An aspartate on one helix of the target, a HicA family toxin of a type II toxin-antitoxin system from Pleosporales, sits amid small hydrophobic side chains, with a strand running nearby. The binder facing this site is a nanobody.

Target sequence: MKVNKRSYGTLRAMFPNTPEERRKEVDWDVFVAALGEAGFAARSGGGSMVSFKERAGTGTIIFHKPHPTPKIDPIMLQSMGKRMNKWFRWHRGVFAVVEKGDLD

Starting nanobody: EVQLVESGGGLVQPGGSLRLSCTTSTSVLSLFAVGWYRQAPGKQRELVASIYEGGFTLYADSMKGRFTISRDNARNTVFLEMNNLTTEDTAVYYCNALQFDDGDRLKKYWGQGTQVTVSS

Computed backbone of the complex, before any changes:
């Protein structure tokens, strides 16, 4: 699946391969946008719960917005990656950066 | 520094409609996200809707179907269309913008708010 450069970096950090990726902290809003790029529509259910529904499928996954600081720490981000692998078969290799020619 | 100016608030009867505008001092295309929040007296500020740089939207569940967020890049303006309003929608509505600085840190900016009052 093709995503912009910022989303690519965010999504690959869910499945880290380098020390930098394993330590990556991600703002909640950056994560929401990254899942949007990856084909998920988000809806806030009140409190900290946000549901993410596949646009081209039937799958839904719920993540909690971190409090009090809306930043996803690296352990949480990797745990989210394991859930995306289990339910949507995501892995590090499914992502690609949108190229100029892809913007037809 | 990003400045945000809200407009379009006012008094409306139940069942009525309003369109809020948020004009940004910089290009809306340079912003990572622009959103609308609201705060009723004695309550915490809550998300209403956000629009992100890819055009992706996030709505609070309780407001989807009545409220629509959109942007006009040429006018550097983000809109919130509110339909079928009820007294429970009475609140101050705030525009919020997110922008990355040169150090890749996400900065938040707030407008001063616009009052929406739904009353018979």
């Amino acid at each position: 699946m093709k995503v912009n450069k910022r989303s690519y970096g965010t999504l690959r950090a869910m499945f880290p391969n380098t020390p930098e990726e394993r330590r990556k902290e991600v703002d909640w809003d950056v994560f929401v946008a990254a899942l949007g790029e990856a084909g998920f529509a988000a809806r806030s259910g009140g409190g900290s719960m946000v549901s993410f529904k596949e646009r081209a499928g039937t799958g839904t996954i719920i993540f909690h917005k971190p409090h009090p600081t809306p930043k996803i720490d690296p352990i949480m981000l990797q745990s989210m990656g394991k859930r995306m692998n289990k339910w949507f078969r995501w892995h590090r290799g499914v992502f690609a950066v949108v190229e100029k020619g892809d913007l037809d | 520094e990003v400045q945000l100016v809200e407009s379009g608030g006012g008094l409306v009867q139940p069942g009525g409609s309003l369109r809020l505008s948020c004009t940004t001092s910089t290009s809306v295309l340079s912003l990572f996200a622009v959103g609308w929040y609201r705060q009723a007296p004695g309550k915490q500020r809550e998300l209403v809707a956000s629009i992100y740089e890819g055009g992706f939207t996030l709505y609070a569940d309780s407001m989807k179907g009545r409220f629509t967020i959109s942007r006009d890049n040429a006018r550097n303006t983000v809109f919130l269309e509110m339909n079928n309003l009820t007294t429970e929608d009475t609140a101050v509505y705030y525009c919020n913008a997110l922008q990355f600085d040169d150090g890749d840190r996400l900065k938040k900016y707030w407008g001063q708010g616009t009052q929406v009052t739904v009353s018979s």

Numbering runs sequentially along each chain, without an antibody scheme. All structures and outcomes here are computed, and none has been tested experimentally.

That aspartate is the target's D29. At the start, the binder's CDR1 and CDR3 loops gather around it, while CDR2 stretches from the helix to the strand at A42 to S44. Every change is made to the binder, on the running best.

## Mutant 1: F32V and F56Q

Do F32V and F56Q raise predicted binding? They don't; they lower it. In CDR1, F32 lies against the target's R6, D29, V30 and A33, whereas valine reaches only V30. In CDR2, Q56 trades the ring's contacts with G36, E37 and R55 for hydrogen bonds to the backbone of V32 and A42. Despite gains elsewhere, the binder's Y59 and D61 lose bonds to the target strand. Either change could be responsible.

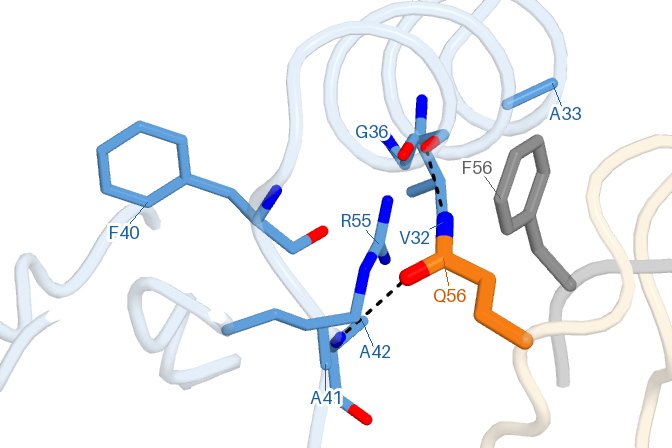
F56Q near the target's V32, G36 and A42, with the old side chain gray, the new one orange and target residues blue. Each close-up shows one of several predicted models, with close polar atoms joined by dashes; the text goes by what most predictions agree on, which may be fewer bonds.

## Mutant 2: L58I and Y59S

Would the L58I, Y59S mutant bind more weakly than the running best, or more strongly? Probably neither; the predictions are roughly equal. In CDR2, L58 lies along the target's A42, R43 and S44, and isoleucine keeps only A42. S59 retains tyrosine's hydrogen bond to S44, which joins backbone to backbone and needs no ring. Neither change is kept.

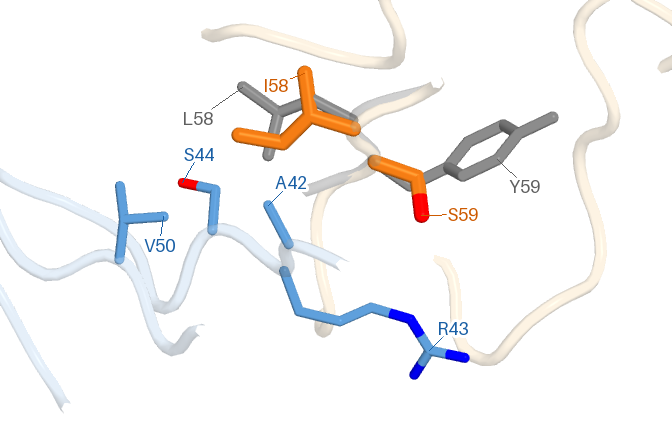
L58I and Y59S beside the target's A42, R43 and S44.

## Mutant 3: F32L

By the best estimate, does F32L strengthen, weaken or preserve binding? It strengthens it, by this estimate, and joins the running best. Leucine gives up the target's R6 and A33 but stays against D29 and V30, and the binder's E53 gains a hydrogen bond to the target's N4. A slimmer hydrophobic side chain may let the neighbouring loop settle closer.

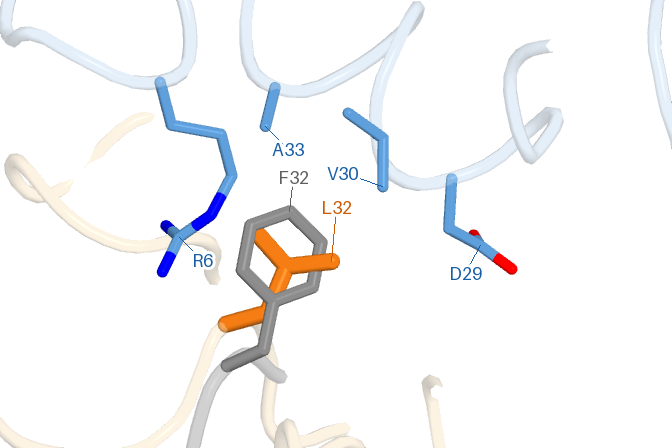
F32L among the target's R6, D29, V30 and A33.

## Mutant 4: L32D

What does L32D do to predicted affinity? It lowers it sharply. Leucine rests on the target's D29 and V30, but with aspartate no reliable binding arrangement emerges. A likely reason is that a negative charge now faces another carboxylate and a hydrophobic valine.

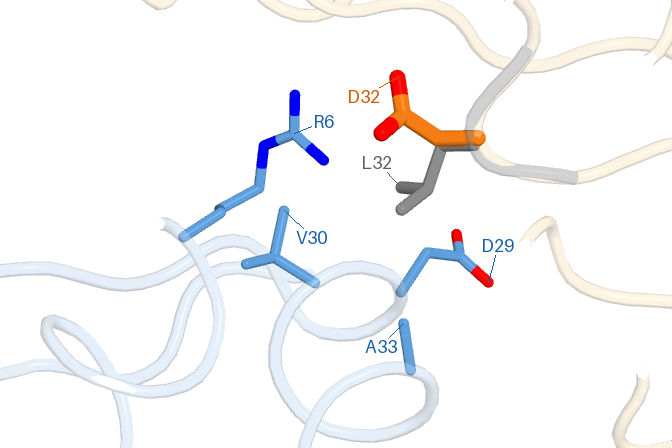
L32D laid onto the earlier pose, by the target's D29 and V30.

## Mutant 5: F56S and K108Y

Would F56S with K108Y be a step backward? No, a predicted step forward, and both are carried on. S56 touches the target's G36, as phenylalanine does in the running best, and the binder's T57 and Y59 gain backbone hydrogen bonds to A42. The small serine may let CDR2 pair more closely with the strand. In CDR3, Y108 hydrogen-bonds to the target's D29, where lysine has no lasting contact. The credit cannot be divided.

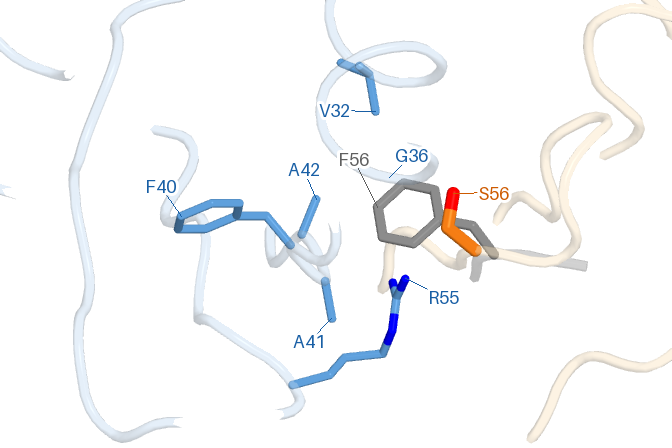
F56S near the target's G36, A41 and A42.

## Mutant 6: L98A

Does L98A favour binding or disfavour it? It strongly disfavours it in the model. L98 in CDR3 presses against the target's D29, and the alanine mutant cannot be placed with confidence. Leucine's bulk may fill space beside the aspartate or support the loop itself.

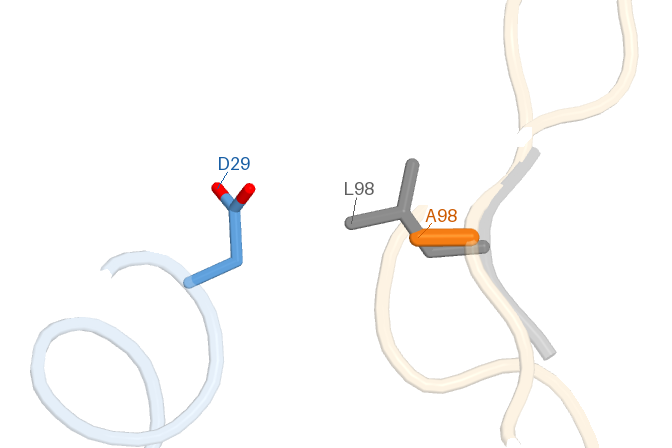
L98A laid onto the earlier pose, next to the target's D29.

## Mutant 7: D104E and K107N

Do D104E and K107N raise predicted binding? They don't; it falls. Neither CDR3 position touches the target consistently, before or after, so the contacts leave this loss unexplained.

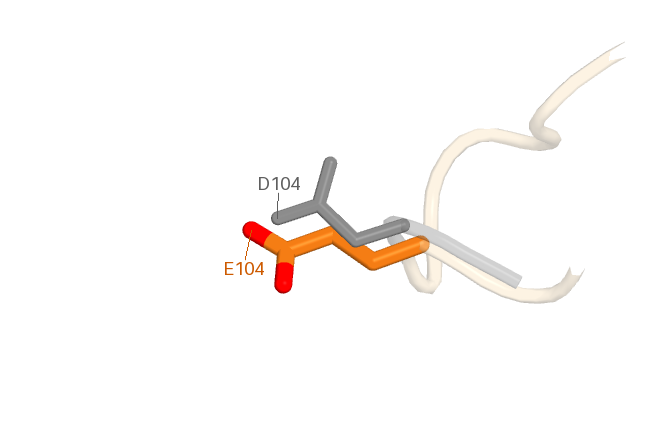
D104E, with no target residue close enough to draw.

## Mutant 8: Y59A and Y108F

Would the Y59A, Y108F mutant bind more weakly or more strongly? Much more weakly, the prediction suggests, and its position on the target becomes uncertain. Phenylalanine lacks the hydroxyl that Y108 offers the target's D29. Alanine could in principle keep Y59's backbone bonds to A42 and S44, but may favour a different local shape. The two effects cannot be separated.

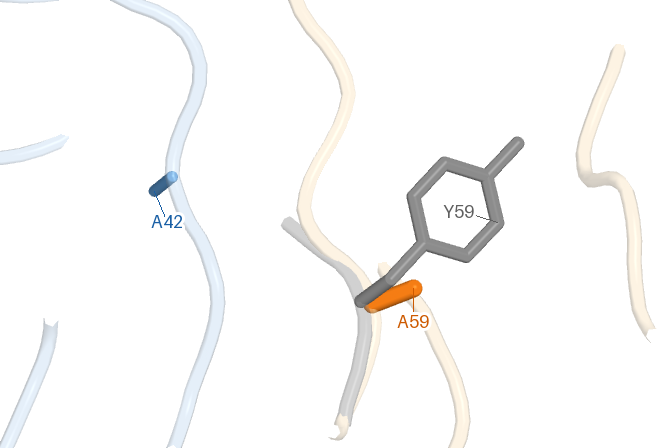
Y59A laid onto the earlier pose, near the target's A42.

## Mutant 9: L58I and Y108K

Are L58I and Y108K estimated to strengthen, weaken or preserve binding? They weaken it greatly, by this estimate. Isoleucine again keeps only the target's A42, and lysine loses the hydrogen bond to D29. The binder's Y59 also releases A42, and its E53 sits near the target's like-charged E37. Since L58I is tolerated in mutant 2, suspicion leans toward Y108K, though the background differs.

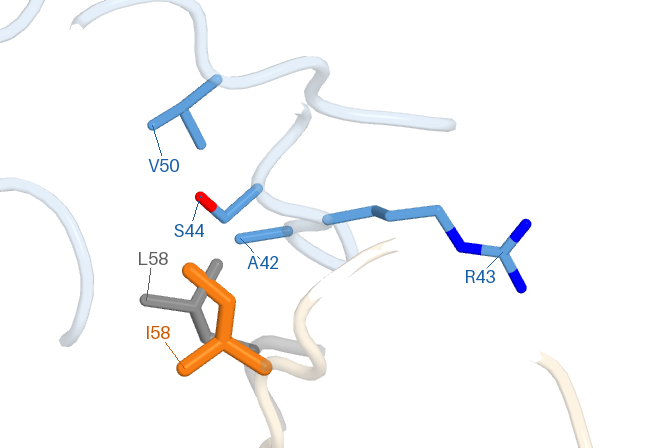
L58I beside the target's A42, R43 and S44.

## Mutant 10: Q99R

What does Q99R do to predicted affinity? It leaves it about unchanged and is not kept. Although this CDR3 position lies between the binder's contacting L98 and F100, neither glutamine nor arginine engages the target steadily, so the added charge apparently finds no partner.

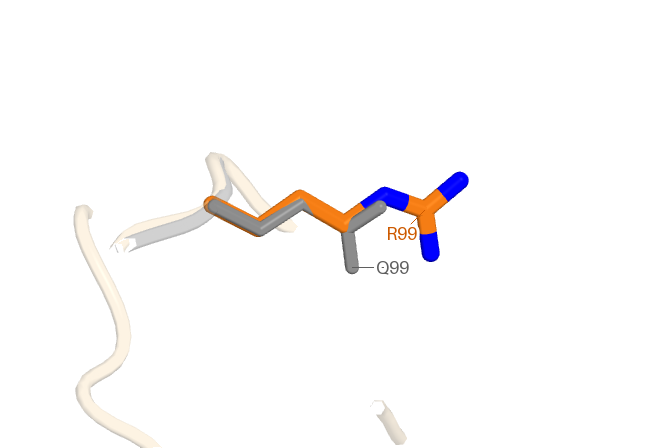
Q99R, with no target residue within drawing range.

## Mutant 11: L32V and F100N

Would L32V with F100N set the binder back? Yes, predicted binding worsens severely, with no dependable pose. L32 and the CDR3 residue F100 both cover the target's V30, with L32 also on D29 and F100 on R6. Shortening one and making the other polar plausibly strips the cover from this hydrophobic spot.

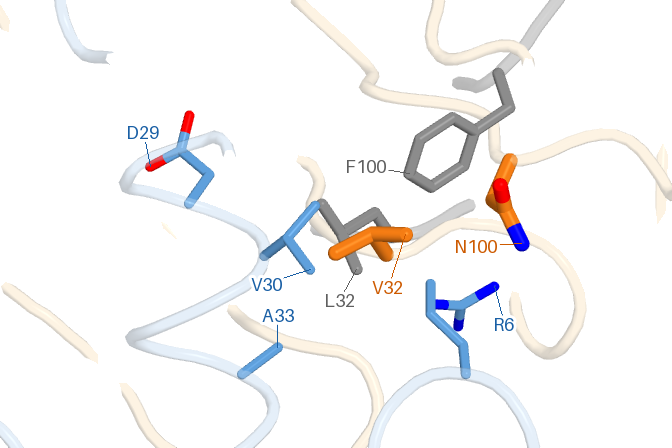
L32V and F100N by the target's R6, D29 and V30.

## Mutant 12: Y52F and L106F

Do Y52F and L106F favour binding or disfavour it? They are predicted to disfavour it heavily. Y52 in CDR2 hydrogen-bonds to the target's D29 and rests on V32 and A33, while L106 in CDR3 touches D27. The mutant moves to another surface, with F52 near N85, R89 and H91, and F106 near F15, P16 and Q78. Losing the hydroxyl may unseat the binder, but so may the added bulk at 106.

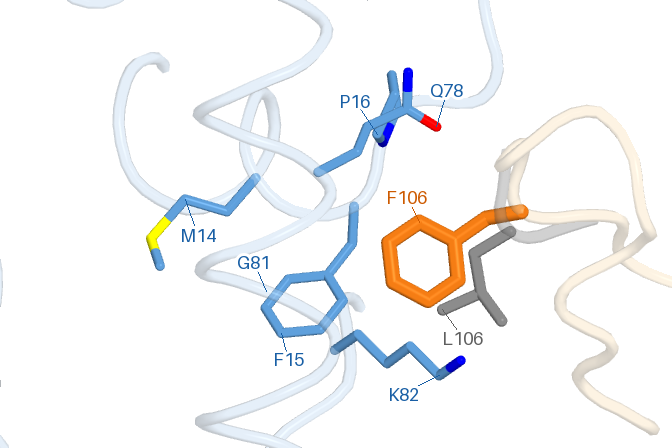
L106F with the old binder laid onto the new pose, near the target's F15, P16 and Q78.

## Mutant 13: S56T and T57E

Do S56T and T57E raise predicted binding? No, they reduce it. T56 stays on the target's G36 and adds a hydrogen bond to R55. E57, however, only grazes A42, and the backbone bonds to it from binder positions 57 and 59 disappear. The new bond seems poor compensation for looser strand pairing.

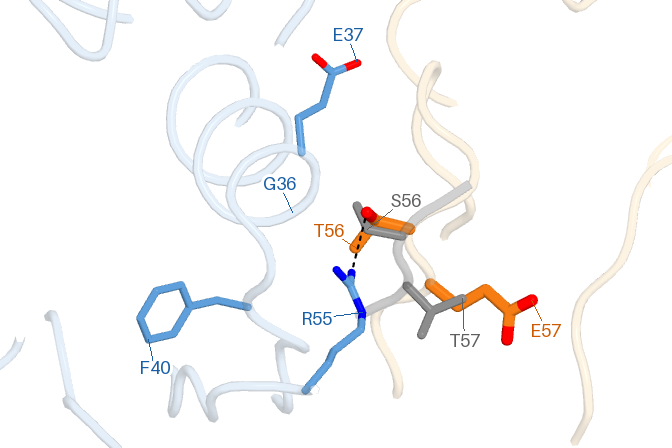
S56T and T57E near the target's G36, E37 and R55.

## Mutant 14: F100V and L106R

Would the F100V, L106R mutant bind more weakly or more strongly? Probably neither; it is modelled as about level and is not kept. V100 retains the target's V30, touches D27 and swaps packing on R6 for a backbone hydrogen bond. R106 turns leucine's contact with D27 into salt bridges with D27 and D29, a natural match for this acidic patch. The binder's Y108 loses its bond to D29, so gains and losses may cancel.

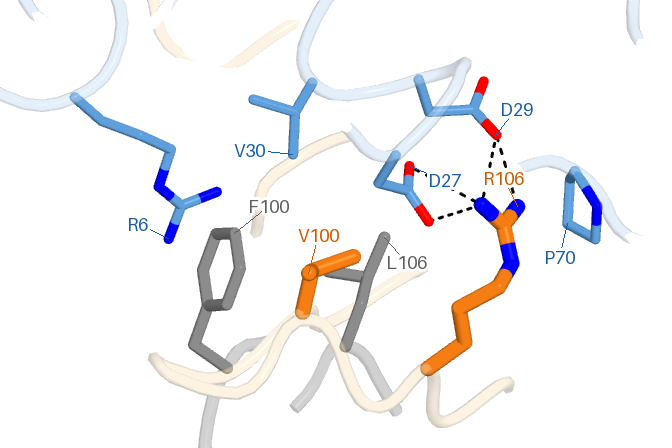
F100V and L106R among the target's R6, D27, D29 and V30.

## Mutant 15: S56Q

Is S56Q estimated to strengthen, weaken or preserve binding? It weakens it markedly, by this estimate. Glutamine keeps the target's G36 and adds A41, but the binder's T57 and Y59 lose their backbone bonds to A42, and its E53 nears the target's E37. This lone change supports the idea that a longer side chain here holds CDR2 off the strand.

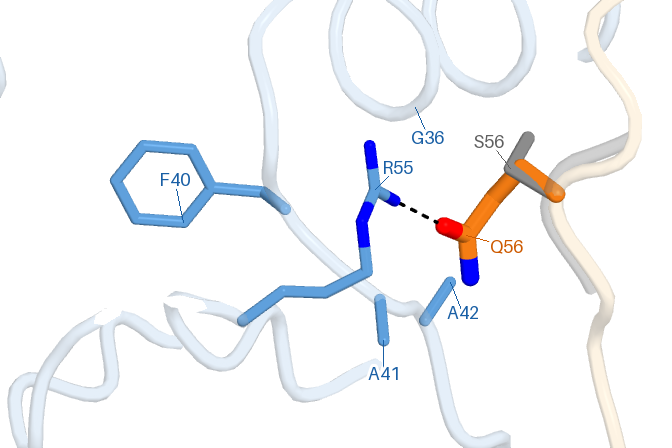
S56Q near the target's G36, A41 and A42.

## Mutant 16: G54E and Y59W

What do G54E and Y59W do to predicted affinity? They lower it steeply, leaving no trustworthy pose. G54 in CDR2 just brushes the target's E37, so glutamate there may be repelled. Bulky tryptophan could also disturb Y59's backbone pairing with A42 and S44.

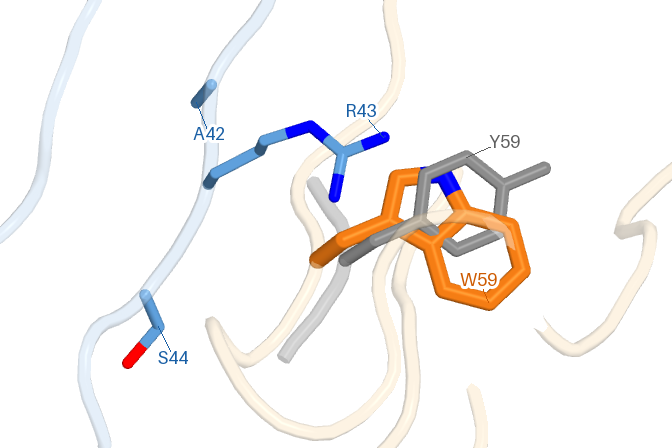
Y59W laid onto the earlier pose, beside the target's A42, R43 and S44.

## Mutant 17: G54T

Would G54T be a step backward? Yes, predicted binding worsens a great deal. Threonine makes fuller contact with the target's E37 than glycine does, but the binder's T57 and Y59 lose their backbone bonds to A42, and its framework residue D61 loses a salt bridge to R43. A branched side chain may distort the loop while offering no charge in return.

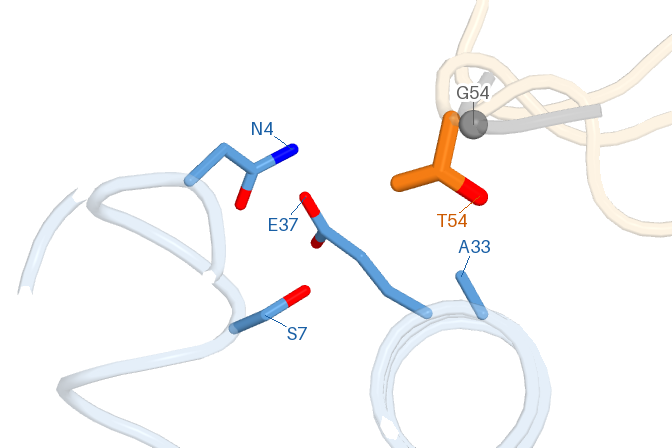
G54T near the target's N4, A33 and E37.

## Mutant 18: G54R and Y59D

Do G54R and Y59D favour binding or disfavour it? They favour it in the model, and both enter the running best. Where glycine hardly reaches the target, arginine lies against N4 and E37 and forms a salt bridge with E37. D59 preserves tyrosine's backbone bonds to A42 and S44. The binder's T57 lets go of A42 and its E53 sits near E37, but the new charge pair may outweigh both costs. Neither change is tested alone.

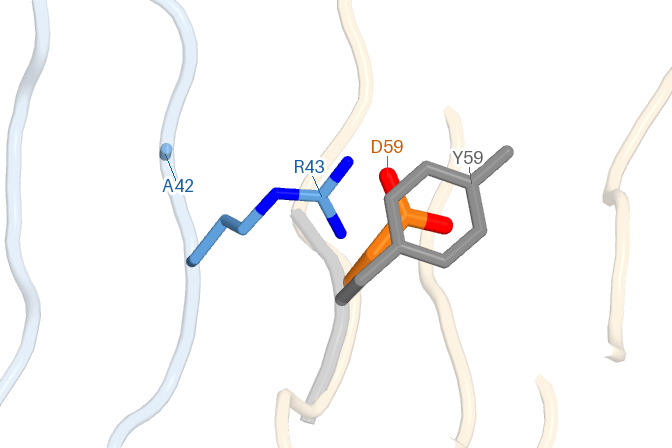
Y59D beside the target's A42 and R43.

## Mutant 19: L32M and D59E

Do L32M and D59E raise predicted binding? They don't; it drops. Methionine touches the target's D29 and V30, as leucine does. E59 gains a salt bridge with R43 and keeps the backbone bond to S44, but loses the one to A42. That lost bond, or methionine's greater flexibility, may explain the result.

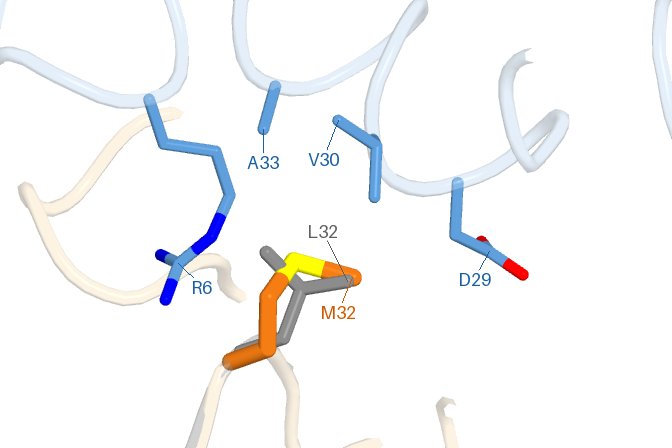
L32M among the target's R6, D29, V30 and A33.

## What this target wants

The best design overall is mutant 18, which carries F32L, G54R, F56S, Y59D and K108Y. It is predicted to bind far better than the start, with a confidently modelled interface.

Final nanobody: EVQLVESGGGLVQPGGSLRLSCTTSTSVLSLLAVGWYRQAPGKQRELVASIYERGSTLDADSMKGRFTISRDNARNTVFLEMNNLTTEDTAVYYCNALQFDDGDRLKYYWGQGTQVTVSS

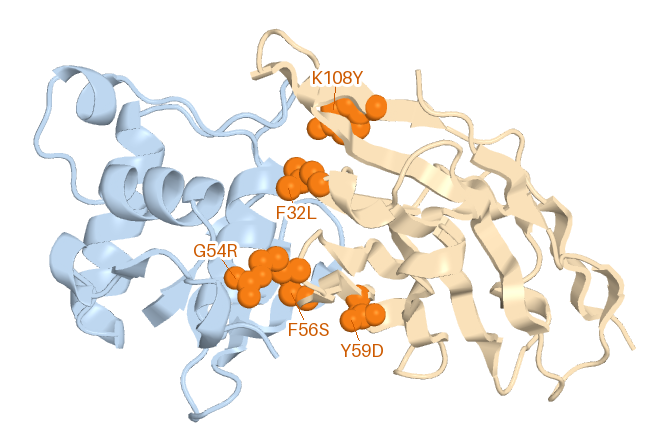
The final complex, with the target pale blue, the binder pale orange and side chains that differ from the start as orange spheres.

Around the target's D29 and V30, the predictions favour leucine at binder positions 32 and 98, a hydrophobic side chain at 100, and tyrosine at 52 to hydrogen-bond with D29. Tyrosine at 108 accompanies a gain, although its bond to D29 is not among the final design's contacts.

Along the target strand, they favour backbone pairing from binder position 59 to A42 and S44, flanked by L58 and D61, with a small serine at 56. They also favour complementary charges, with the binder's E53 facing the target's R6 and, on the evidence of a paired change, its R54 facing E37.

The predictions argue against aspartate at 32, alanine at 98, threonine at 54 and glutamine at 56. An extra side-chain contact is generally a poor trade when it costs the backbone bond between binder position 59 and the target's A42.